# Computed redesign of a minibinder against antibiotic biosynthesis monooxygenase

The most distinctive residue of this site is a tryptophan, held in a strand of the target, antibiotic biosynthesis monooxygenase, with a tyrosine, two phenylalanines and several aliphatic side chains also in the site. The binder is a 70-residue minibinder. Everything here, structures and rankings alike, was computed from a model's interface score and not measured, so whether any of these designs really binds is unknown.

Target sequence: MIDRTWHGWTTPANADEYERLLRAEILPSFADADNDGYRGARLLRREAGGDDEEVEFVTILRFDSTESVKAFAGEEYREAHVPPAAREVLERHDDRARHYEVREEREYPADGS
Starting binder sequence: QKLSYEELRAQAKQYAREQGLSSDSQEEVAELIAAAFQMMGPNDETMRKIMPHIVERARERERERERERQ

On the target, the tryptophan is Trp6. Arg4, Thr59 and Leu61 also lie in strands, Tyr18, Leu21, Glu25, Ile26 and Phe30 in helices. Phe72 and Ala73 form a further patch, and Glu25, Asp32 and Arg87 supply charge. In the starting model, the binder's loop residues Met39 to Asn43 covered much of the nonpolar surface, while Arg57 and Arg61 on its third helix paired with target acids. Each candidate below was compared with the template, meaning the best design up to that point.

1. The complex between the target and the p.Leu32Asp, p.Phe37Leu, p.Met39Arg variant was predicted to bind less tightly than the template. In the template, Leu32 on helix 2 lay against the target's Leu21 and Glu25, Phe37 made only marginal contact with His81, and loop residue Met39 covered Trp6, Tyr18, Leu22 and Ile26. The model gave no reliable placement for the variant, so its new contacts cannot be read. An aspartate facing the target's Glu25 would probably be repelled, but the three mutations were not separated. The starting design remained the template.

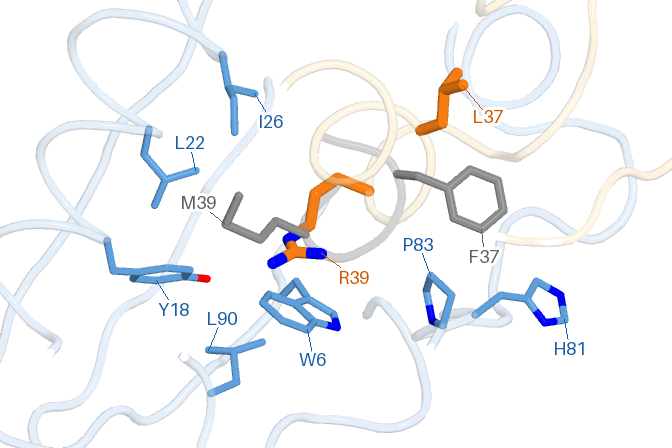
The mutations p.Met39Arg and p.Phe37Leu, with the variant laid onto the earlier design's pose, near target residues Trp6, Tyr18, Leu22 and Ile26 (old side chains gray, new ones orange, target residues blue). Throughout, dashed lines are the polar contacts of just the one model drawn; some don't hold up in repeat predictions, and the text doesn't count them.

2. Entry for the p.Met40Gln, p.Asn43Ser, p.Ala58Trp variant. Verdict: a much improved binder, by prediction. Met40, in the loop, had rested on a broad nonpolar patch including the target's Phe30 and Leu61. Gln40 kept the backbone hydrogen bond to Arg4, still touched Phe30 and Leu61, and added side-chain hydrogen bonds to Arg4 and Thr59. Ser43 kept the backbone pairing with Phe72 and the contact with Ala73, while its side chain bonded to the backbone of Phe72 instead of Ala71. Residue 58, on helix 3, had no lasting contact before or after. The polar side chain of Gln40 is a likely contributor, though the mutations came together. All three were carried forward.

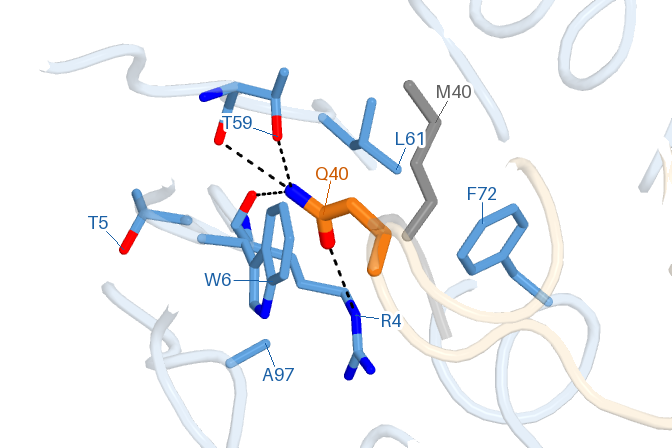
The mutation p.Met40Gln beside target residues Arg4, Trp6, Thr59, Leu61 and Phe72.

3. Against the target, p.Phe37Ile, p.Lys49Gly and p.Arg57Tyr together made for a much worse binder, by prediction. Phe37, at the end of helix 2, had no lasting contact to lose. On helix 3, Lys49 had lain against the target's Ala33 and hydrogen-bonded to Asn35, while Arg57 had formed salt bridges with Glu25 and Asp32 and a hydrogen bond to Ser29. No trustworthy pose emerged for the variant. Tyrosine carries no positive charge to pair with the two acids, which may explain part of the loss. The template was unchanged.

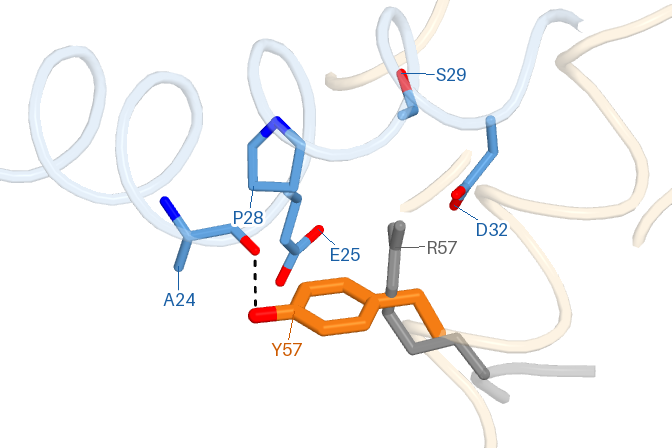
The mutation p.Arg57Tyr near target residues Glu25, Ser29 and Asp32.

4. With p.Tyr5Pro, the binder likely ranked above the template. The residue sits on helix 1, at the edge of the interface. Tyr5 had only grazed the target's Pro83 and Ala86, and Pro5 made similarly light contact with Pro83 and Pro84. Such small differences do not explain the gain, although this mutation was tested alone and the predicted improvement is therefore its own. Pro5 joined the template.

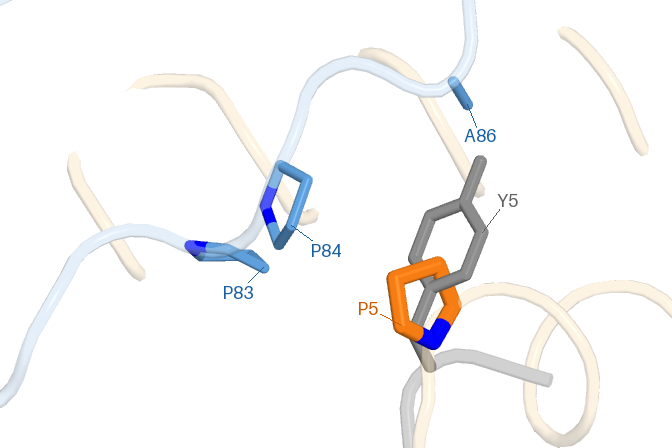
The mutation p.Tyr5Pro near target residues Pro83, Pro84 and Ala86.

5. Following p.His53Tyr, p.Ile54Phe and p.Val55Ile, the complex with the target was predicted to be far less stable. All three residues lie on helix 3. His53 had touched the target's Asp32 and hydrogen-bonded to its backbone, Ile54 had rested on Ser29, and Val55 had no lasting contact. The model could not place the variant with confidence. The two aromatic replacements are bulkier than the originals and may have crowded this stretch, but nothing here shows which mutation did the damage. The template stood.

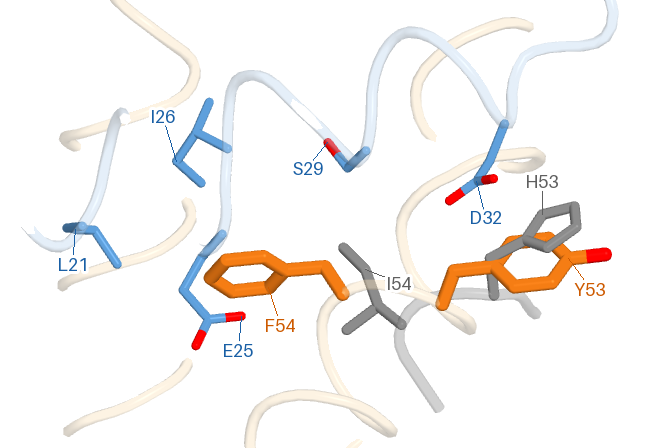
The mutations p.Ile54Phe and p.His53Tyr near target residues Ser29 and Asp32.

6. The p.Gln40Ile, p.Pro42Leu, p.Arg57Lys variant's engagement with the target likely faded badly. Gln40 had supplied the side-chain hydrogen bonds to Arg4 and Thr59, its loop neighbor Pro42 had sat against the target's Phe30 and Phe72, and Arg57 on helix 3 had paired with Glu25 and Asp32. None of the replacements could be located reliably. Isoleucine cannot make side-chain hydrogen bonds, a probable cost at position 40, but the combination leaves the shares of blame open. None of the mutations was kept.

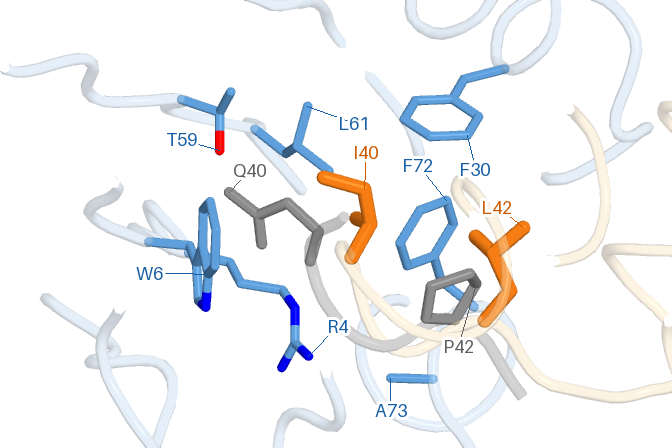
The mutations p.Gln40Ile and p.Pro42Leu near target residues Arg4, Phe30, Thr59 and Phe72.

7. The complex between the target and the p.Met39Ser variant was predicted to bind far less tightly than the template. Met39, in the loop, had covered a wide nonpolar surface: Trp6, Leu22, Ile26, Leu27, Phe30 and Thr59. Ser39 exchanged all of that for one hydrogen bond to the target's Tyr18. Nearby, Gln40 also lost its side-chain hydrogen bonds to Arg4. Serine is probably too small and polar to replace methionine on this surface unaided. Met39 stayed in the template.

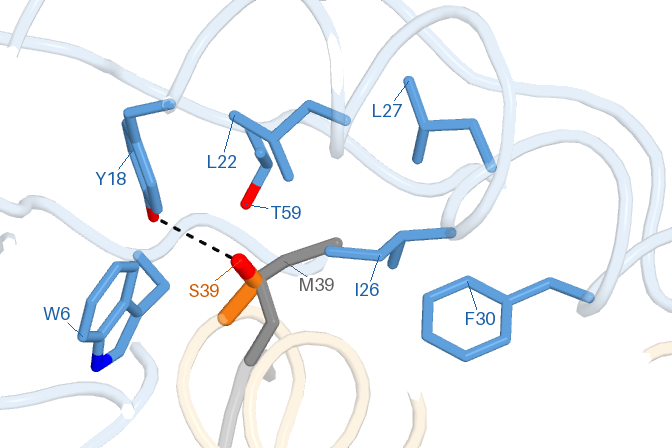
The mutation p.Met39Ser near target residues Trp6, Tyr18, Ile26 and Phe30.

8. Entry for the p.Lys13Leu variant. Verdict: an impaired binder, by prediction. Residue 13 lies on helix 1 and had no lasting contact with the target as either lysine or leucine. The model even showed small additions elsewhere, with Gln38 touching the target's Leu90 and Arg57 touching Pro28. The contacts therefore do not explain the result. Lys13 was retained.

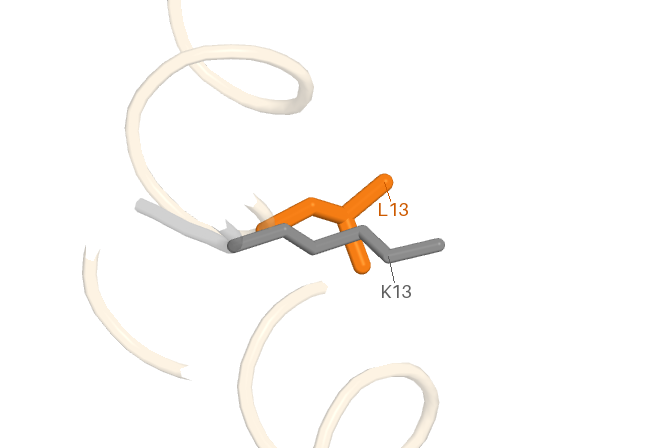
The mutation p.Lys13Leu, with no target residue close enough to be drawn.

9. Against the target, p.Ala35Met, p.Phe37Arg and p.Met39Ser together made for a better binder, by prediction. On helix 2, Ala35 had only brushed Leu21 and Ile26, whereas Met35 lay against the target's Tyr18 and Val89. Arg37 gained contact with Val82, where Phe37 had none that lasted. Ser39, in the loop, again gave up the wide methionine contact, but now it touched Ile26 as well as hydrogen-bonding to Tyr18. Since p.Met39Ser alone had been predicted to do great harm, its companions evidently changed its effect; the larger nonpolar Met35 may have compensated, though Arg37 cannot be ruled out. All three mutations entered the template.

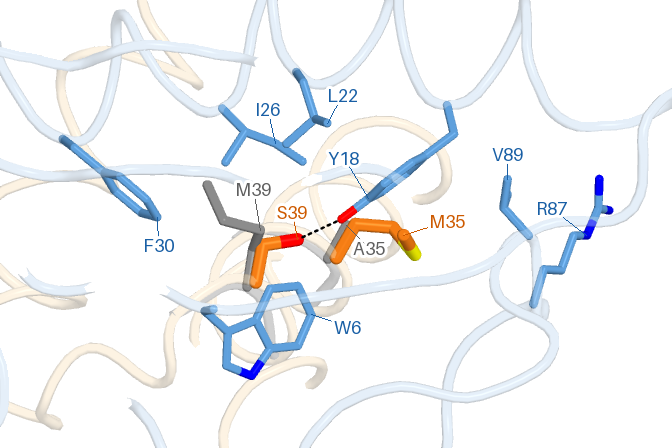
The mutations p.Met39Ser and p.Ala35Met near target residues Trp6, Tyr18, Ile26 and Val89.

10. With p.Gln1Ser, the binder likely ranked alongside the template. Residue 1 is at the very start of the chain and touched nothing on the target in either form. One small polar residue replaced a larger polar one away from the interface, which fits the lack of effect. The template kept Gln1.

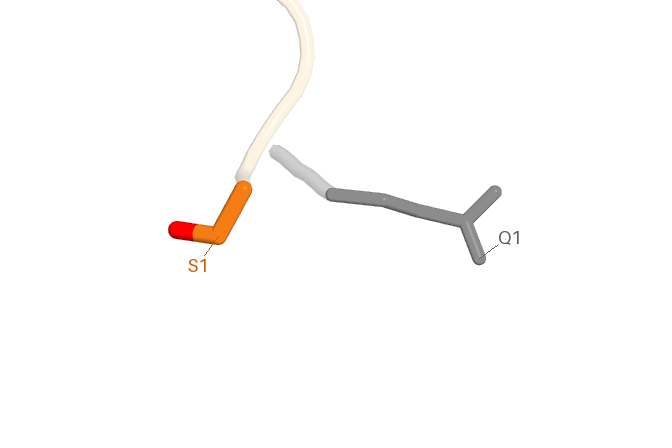
The mutation p.Gln1Ser, with no target residue close enough to be drawn.

11. Following p.Glu31Arg, p.Ser39Pro and p.His53Tyr, the complex with the target was predicted to be far less stable. Glu31, on helix 2, had rested on the target's Arg87; Arg31 formed a salt bridge with Glu88 instead. Pro39 touched Trp6 but lost serine's hydrogen bond to Tyr18 and its contact with Ile26. Tyr53, on helix 3, still lay against Asp32 without the hydrogen bond to its backbone. Thr46 and Lys49 also lost their hydrogen bonds to Asn35. Lost polar contacts probably outweighed the new salt bridge, but no single mutation can be blamed. All three were dropped.

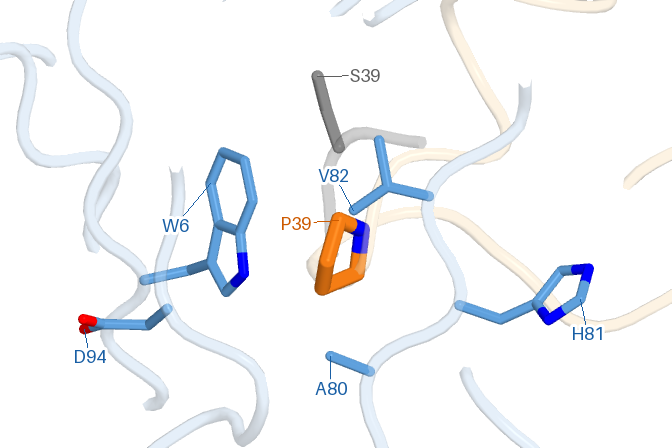
The mutation p.Ser39Pro, with the old binder laid onto the new pose, near target residues Trp6, His81 and Val82.

12. The p.Glu31Leu variant's engagement with the target likely faded. Position 31 is on helix 2, and both glutamate and leucine lay against the target's Arg87. What changed was charge: leucine lacks the negative charge that suits an arginine neighbor, a plausible reason for the loss. Glu31 remained in the template.

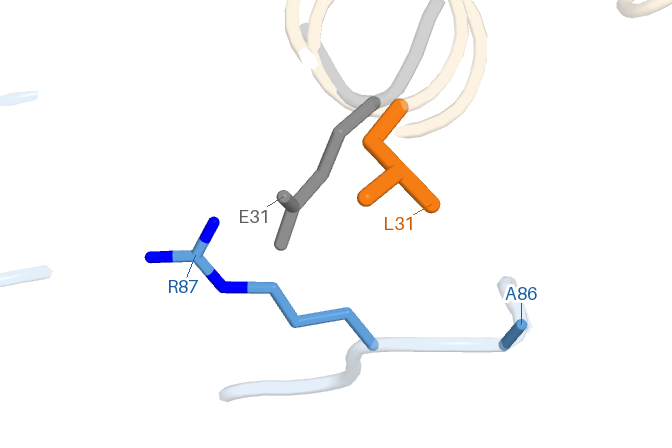
The mutation p.Glu31Leu near target residues Ala86 and Arg87.

13. The complex between the target and the p.Leu32Lys, p.Thr46Tyr, p.Arg57Asn variant was predicted to bind far less tightly than the template. Lys32, on helix 2, gained a salt bridge with the target's Glu25 but came near the positively charged Arg20. On helix 3, Tyr46 spread over Phe30, Ala33, Asn35, Ala71 and Phe72, yet lost threonine's hydrogen bonds to Asn35 and to the backbones of Ala71 and Phe72, making one to the backbone of Phe30. Asn57 had no lasting contact. Without arginine's charge, the pairing with Glu25 and Asp32 was gone, a likely part of the cost. The template was unaltered.

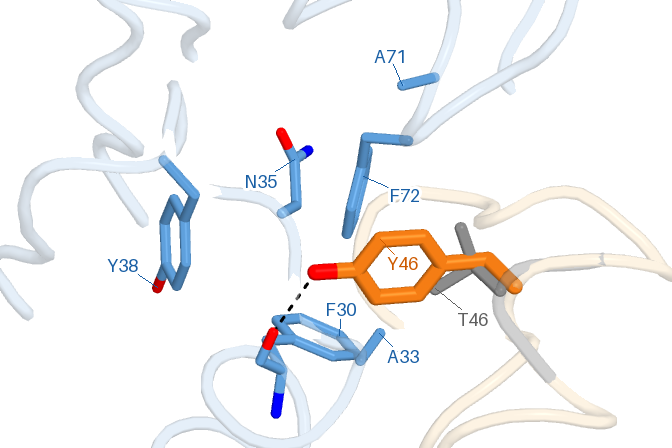
The mutation p.Thr46Tyr near target residues Phe30, Ala33, Asn35, Ala71 and Phe72.

14. Entry for the p.Pro42Met variant. Verdict: a severely impaired binder, by prediction. This loop residue lay against the target's Phe30 and Phe72 both as proline and as methionine, so its direct contacts do not account for the fall. Around it, Ser39 lost its hydrogen bond to Tyr18 and Gln38 its contact with Leu90, though whether those shifts caused the drop is unclear. Pro42 was kept.

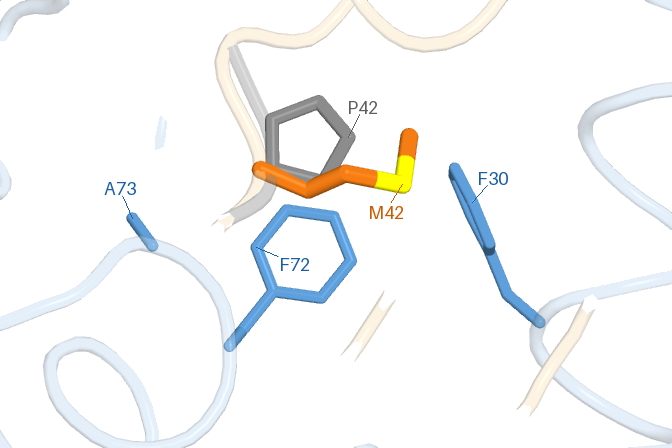
The mutation p.Pro42Met near target residues Phe30, Phe72 and Ala73.

15. Against the target, p.Leu32Tyr, p.Ser43Asp and p.Thr46Trp together made for a much worse binder, by prediction. Leu32 had lain against Glu25. Ser43 had paired with Phe72 through both backbone and side chain, and Thr46 had bonded to Asn35 and to the backbones of Ala71 and Phe72. The variant had no dependable pose. Tryptophan is far larger than threonine and cannot copy its compact polar contacts, one possible reason among three mutations. None was carried forward.

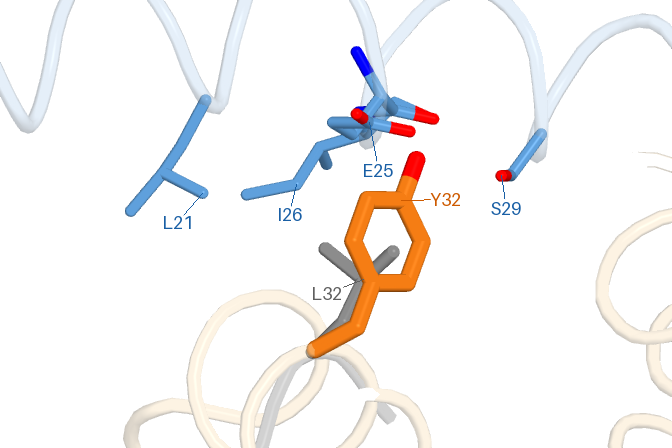
The mutation p.Leu32Tyr, with the variant laid onto the earlier design's pose, near target residues Leu21, Glu25, Ile26 and Ser29.

16. With p.Ser43Pro, the binder likely ranked far below the template. In the loop, Ser43 had made a backbone-to-backbone hydrogen bond with the target's Phe72 and a second from its side chain to the same backbone. Pro43 kept only the contact with Ala73. Proline has no polar side chain and less backbone hydrogen-bonding capacity, which probably explains much of the loss. Ser43 stayed.

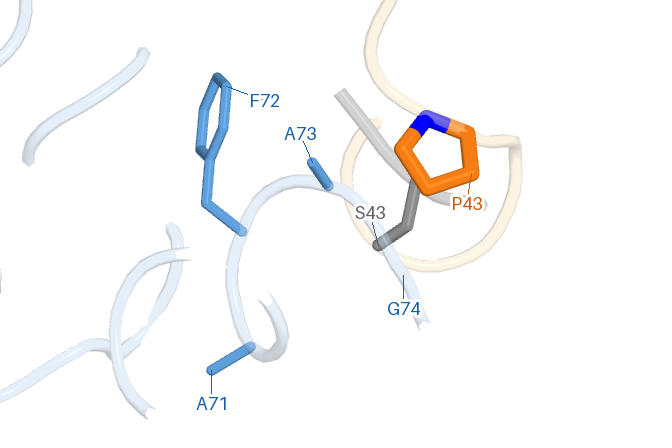
The mutation p.Ser43Pro near target residues Ala71, Phe72, Ala73 and Gly74.

17. Following p.Leu32Met, p.Pro42Lys and p.His53Phe, the complex with the target was predicted to be far less stable. The template's Leu32 had touched Glu25, Pro42 had sat against Phe30 and Phe72, and His53 had bonded to the backbone of Asp32. The variant's pose was too uncertain to read. Phenylalanine cannot replace histidine's side-chain hydrogen bond, a possible contributor, but the mutations were not separated. The template held.

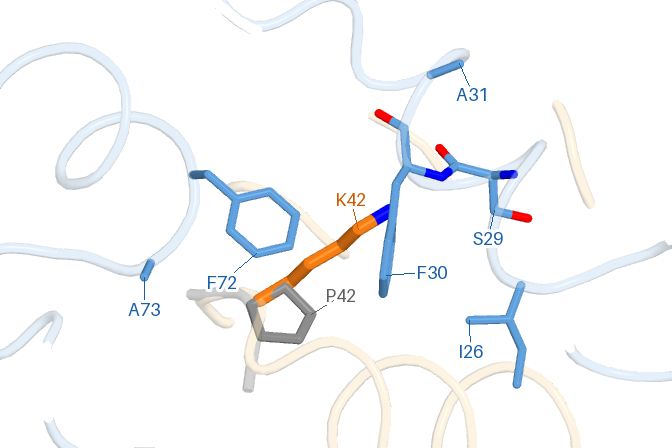
The mutation p.Pro42Lys, with the variant laid onto the earlier design's pose, near target residues Phe30, Phe72 and Ala73.

18. The p.Glu31Leu, p.Met35Leu, p.Arg57Ile variant's engagement with the target likely faded badly. On helix 2, Leu31 made only slight contact with Arg87, while Leu35 kept Tyr18 and Val89 and added Leu21, Ile26 and Leu90. On helix 3, Ile57 merely skimmed Ala24 and Glu25, where Arg57 had formed two salt bridges. The extra nonpolar contact evidently did not make up for what was lost, and the missing charge at position 57 is a reasonable suspect. All three mutations were discarded.

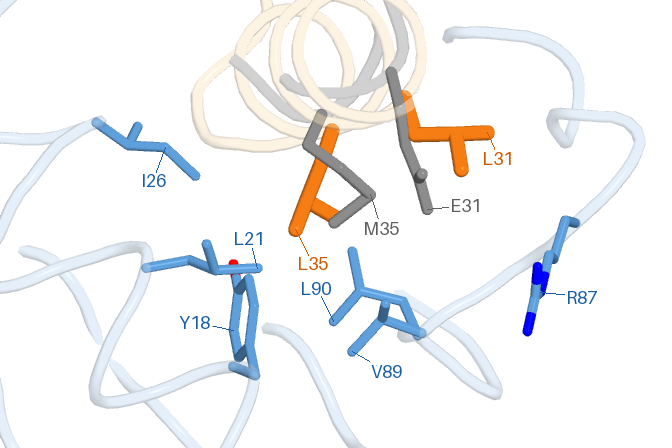
The mutations p.Met35Leu and p.Glu31Leu near target residues Tyr18, Leu21, Arg87, Val89 and Leu90.

19. The complex between the target and the p.Arg57Pro variant was predicted to bind less tightly than the template. This mutation tested position 57 alone. Pro57 made no lasting contact, so the salt bridges with the target's Glu25 and Asp32 disappeared; Thr46 and Lys49 also lost their hydrogen bonds to Asn35. Losing a positive charge opposite two acids is the likeliest reason. Arg57 was retained.

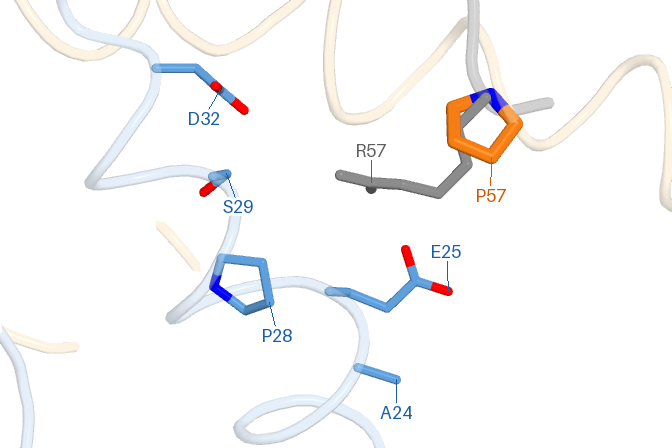
The mutation p.Arg57Pro near target residues Glu25, Ser29 and Asp32.

The overall best was the ninth candidate, predicted to be far better than the starting design. It carries p.Tyr5Pro, p.Ala35Met, p.Phe37Arg, p.Met39Ser, p.Met40Gln, p.Asn43Ser and p.Ala58Trp.

Final binder sequence: QKLSPEELRAQAKQYAREQGLSSDSQEEVAELIAMARQSQGPSDETMRKIMPHIVERWRERERERERERQ

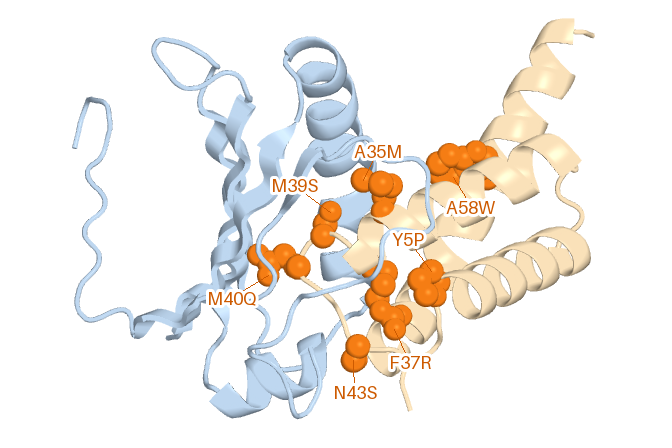
The whole final complex, with the target in pale blue, the binder in pale orange and the side chains that differ from the start as orange spheres.

What this target wants from a binder, as far as the predictions go, is a polar loop set among nonpolar contacts, with charge at the edges. At binder position 40 they favored glutamine, which reaches Arg4 and Thr59 while lying against Trp6 and Phe30; both methionine and isoleucine appeared only in poorer combinations. At position 43 they favored a small polar serine bonded to the backbone of Phe72, and proline alone was costly. Position 42 favored proline against Phe30 and Phe72: methionine alone was much worse, and leucine and lysine failed in combinations, for reasons the contacts leave open.

Positions 35 and 39 are best considered together. Serine at 39 was predicted to be harmful beside Ala35 and Phe37 but acceptable beside Met35 and Arg37, so a nonpolar side chain at 35 reaching Tyr18 and Val89 seems useful.

On helix 3, the predictions favored arginine at 57, facing Glu25 and Asp32; proline alone weakened the design, and every other replacement appeared in a losing combination. Threonine at 46 and histidine at 53 also look worth keeping, since larger aromatic replacements appeared only in much worse candidates, though never alone. Glutamate at 31 suits Arg87 better than leucine does.

The predictions advise against giving up these polar and charged contacts for bulk or extra nonpolar surface. They also advise caution away from the interface, where p.Lys13Leu was predicted to hurt without touching the target.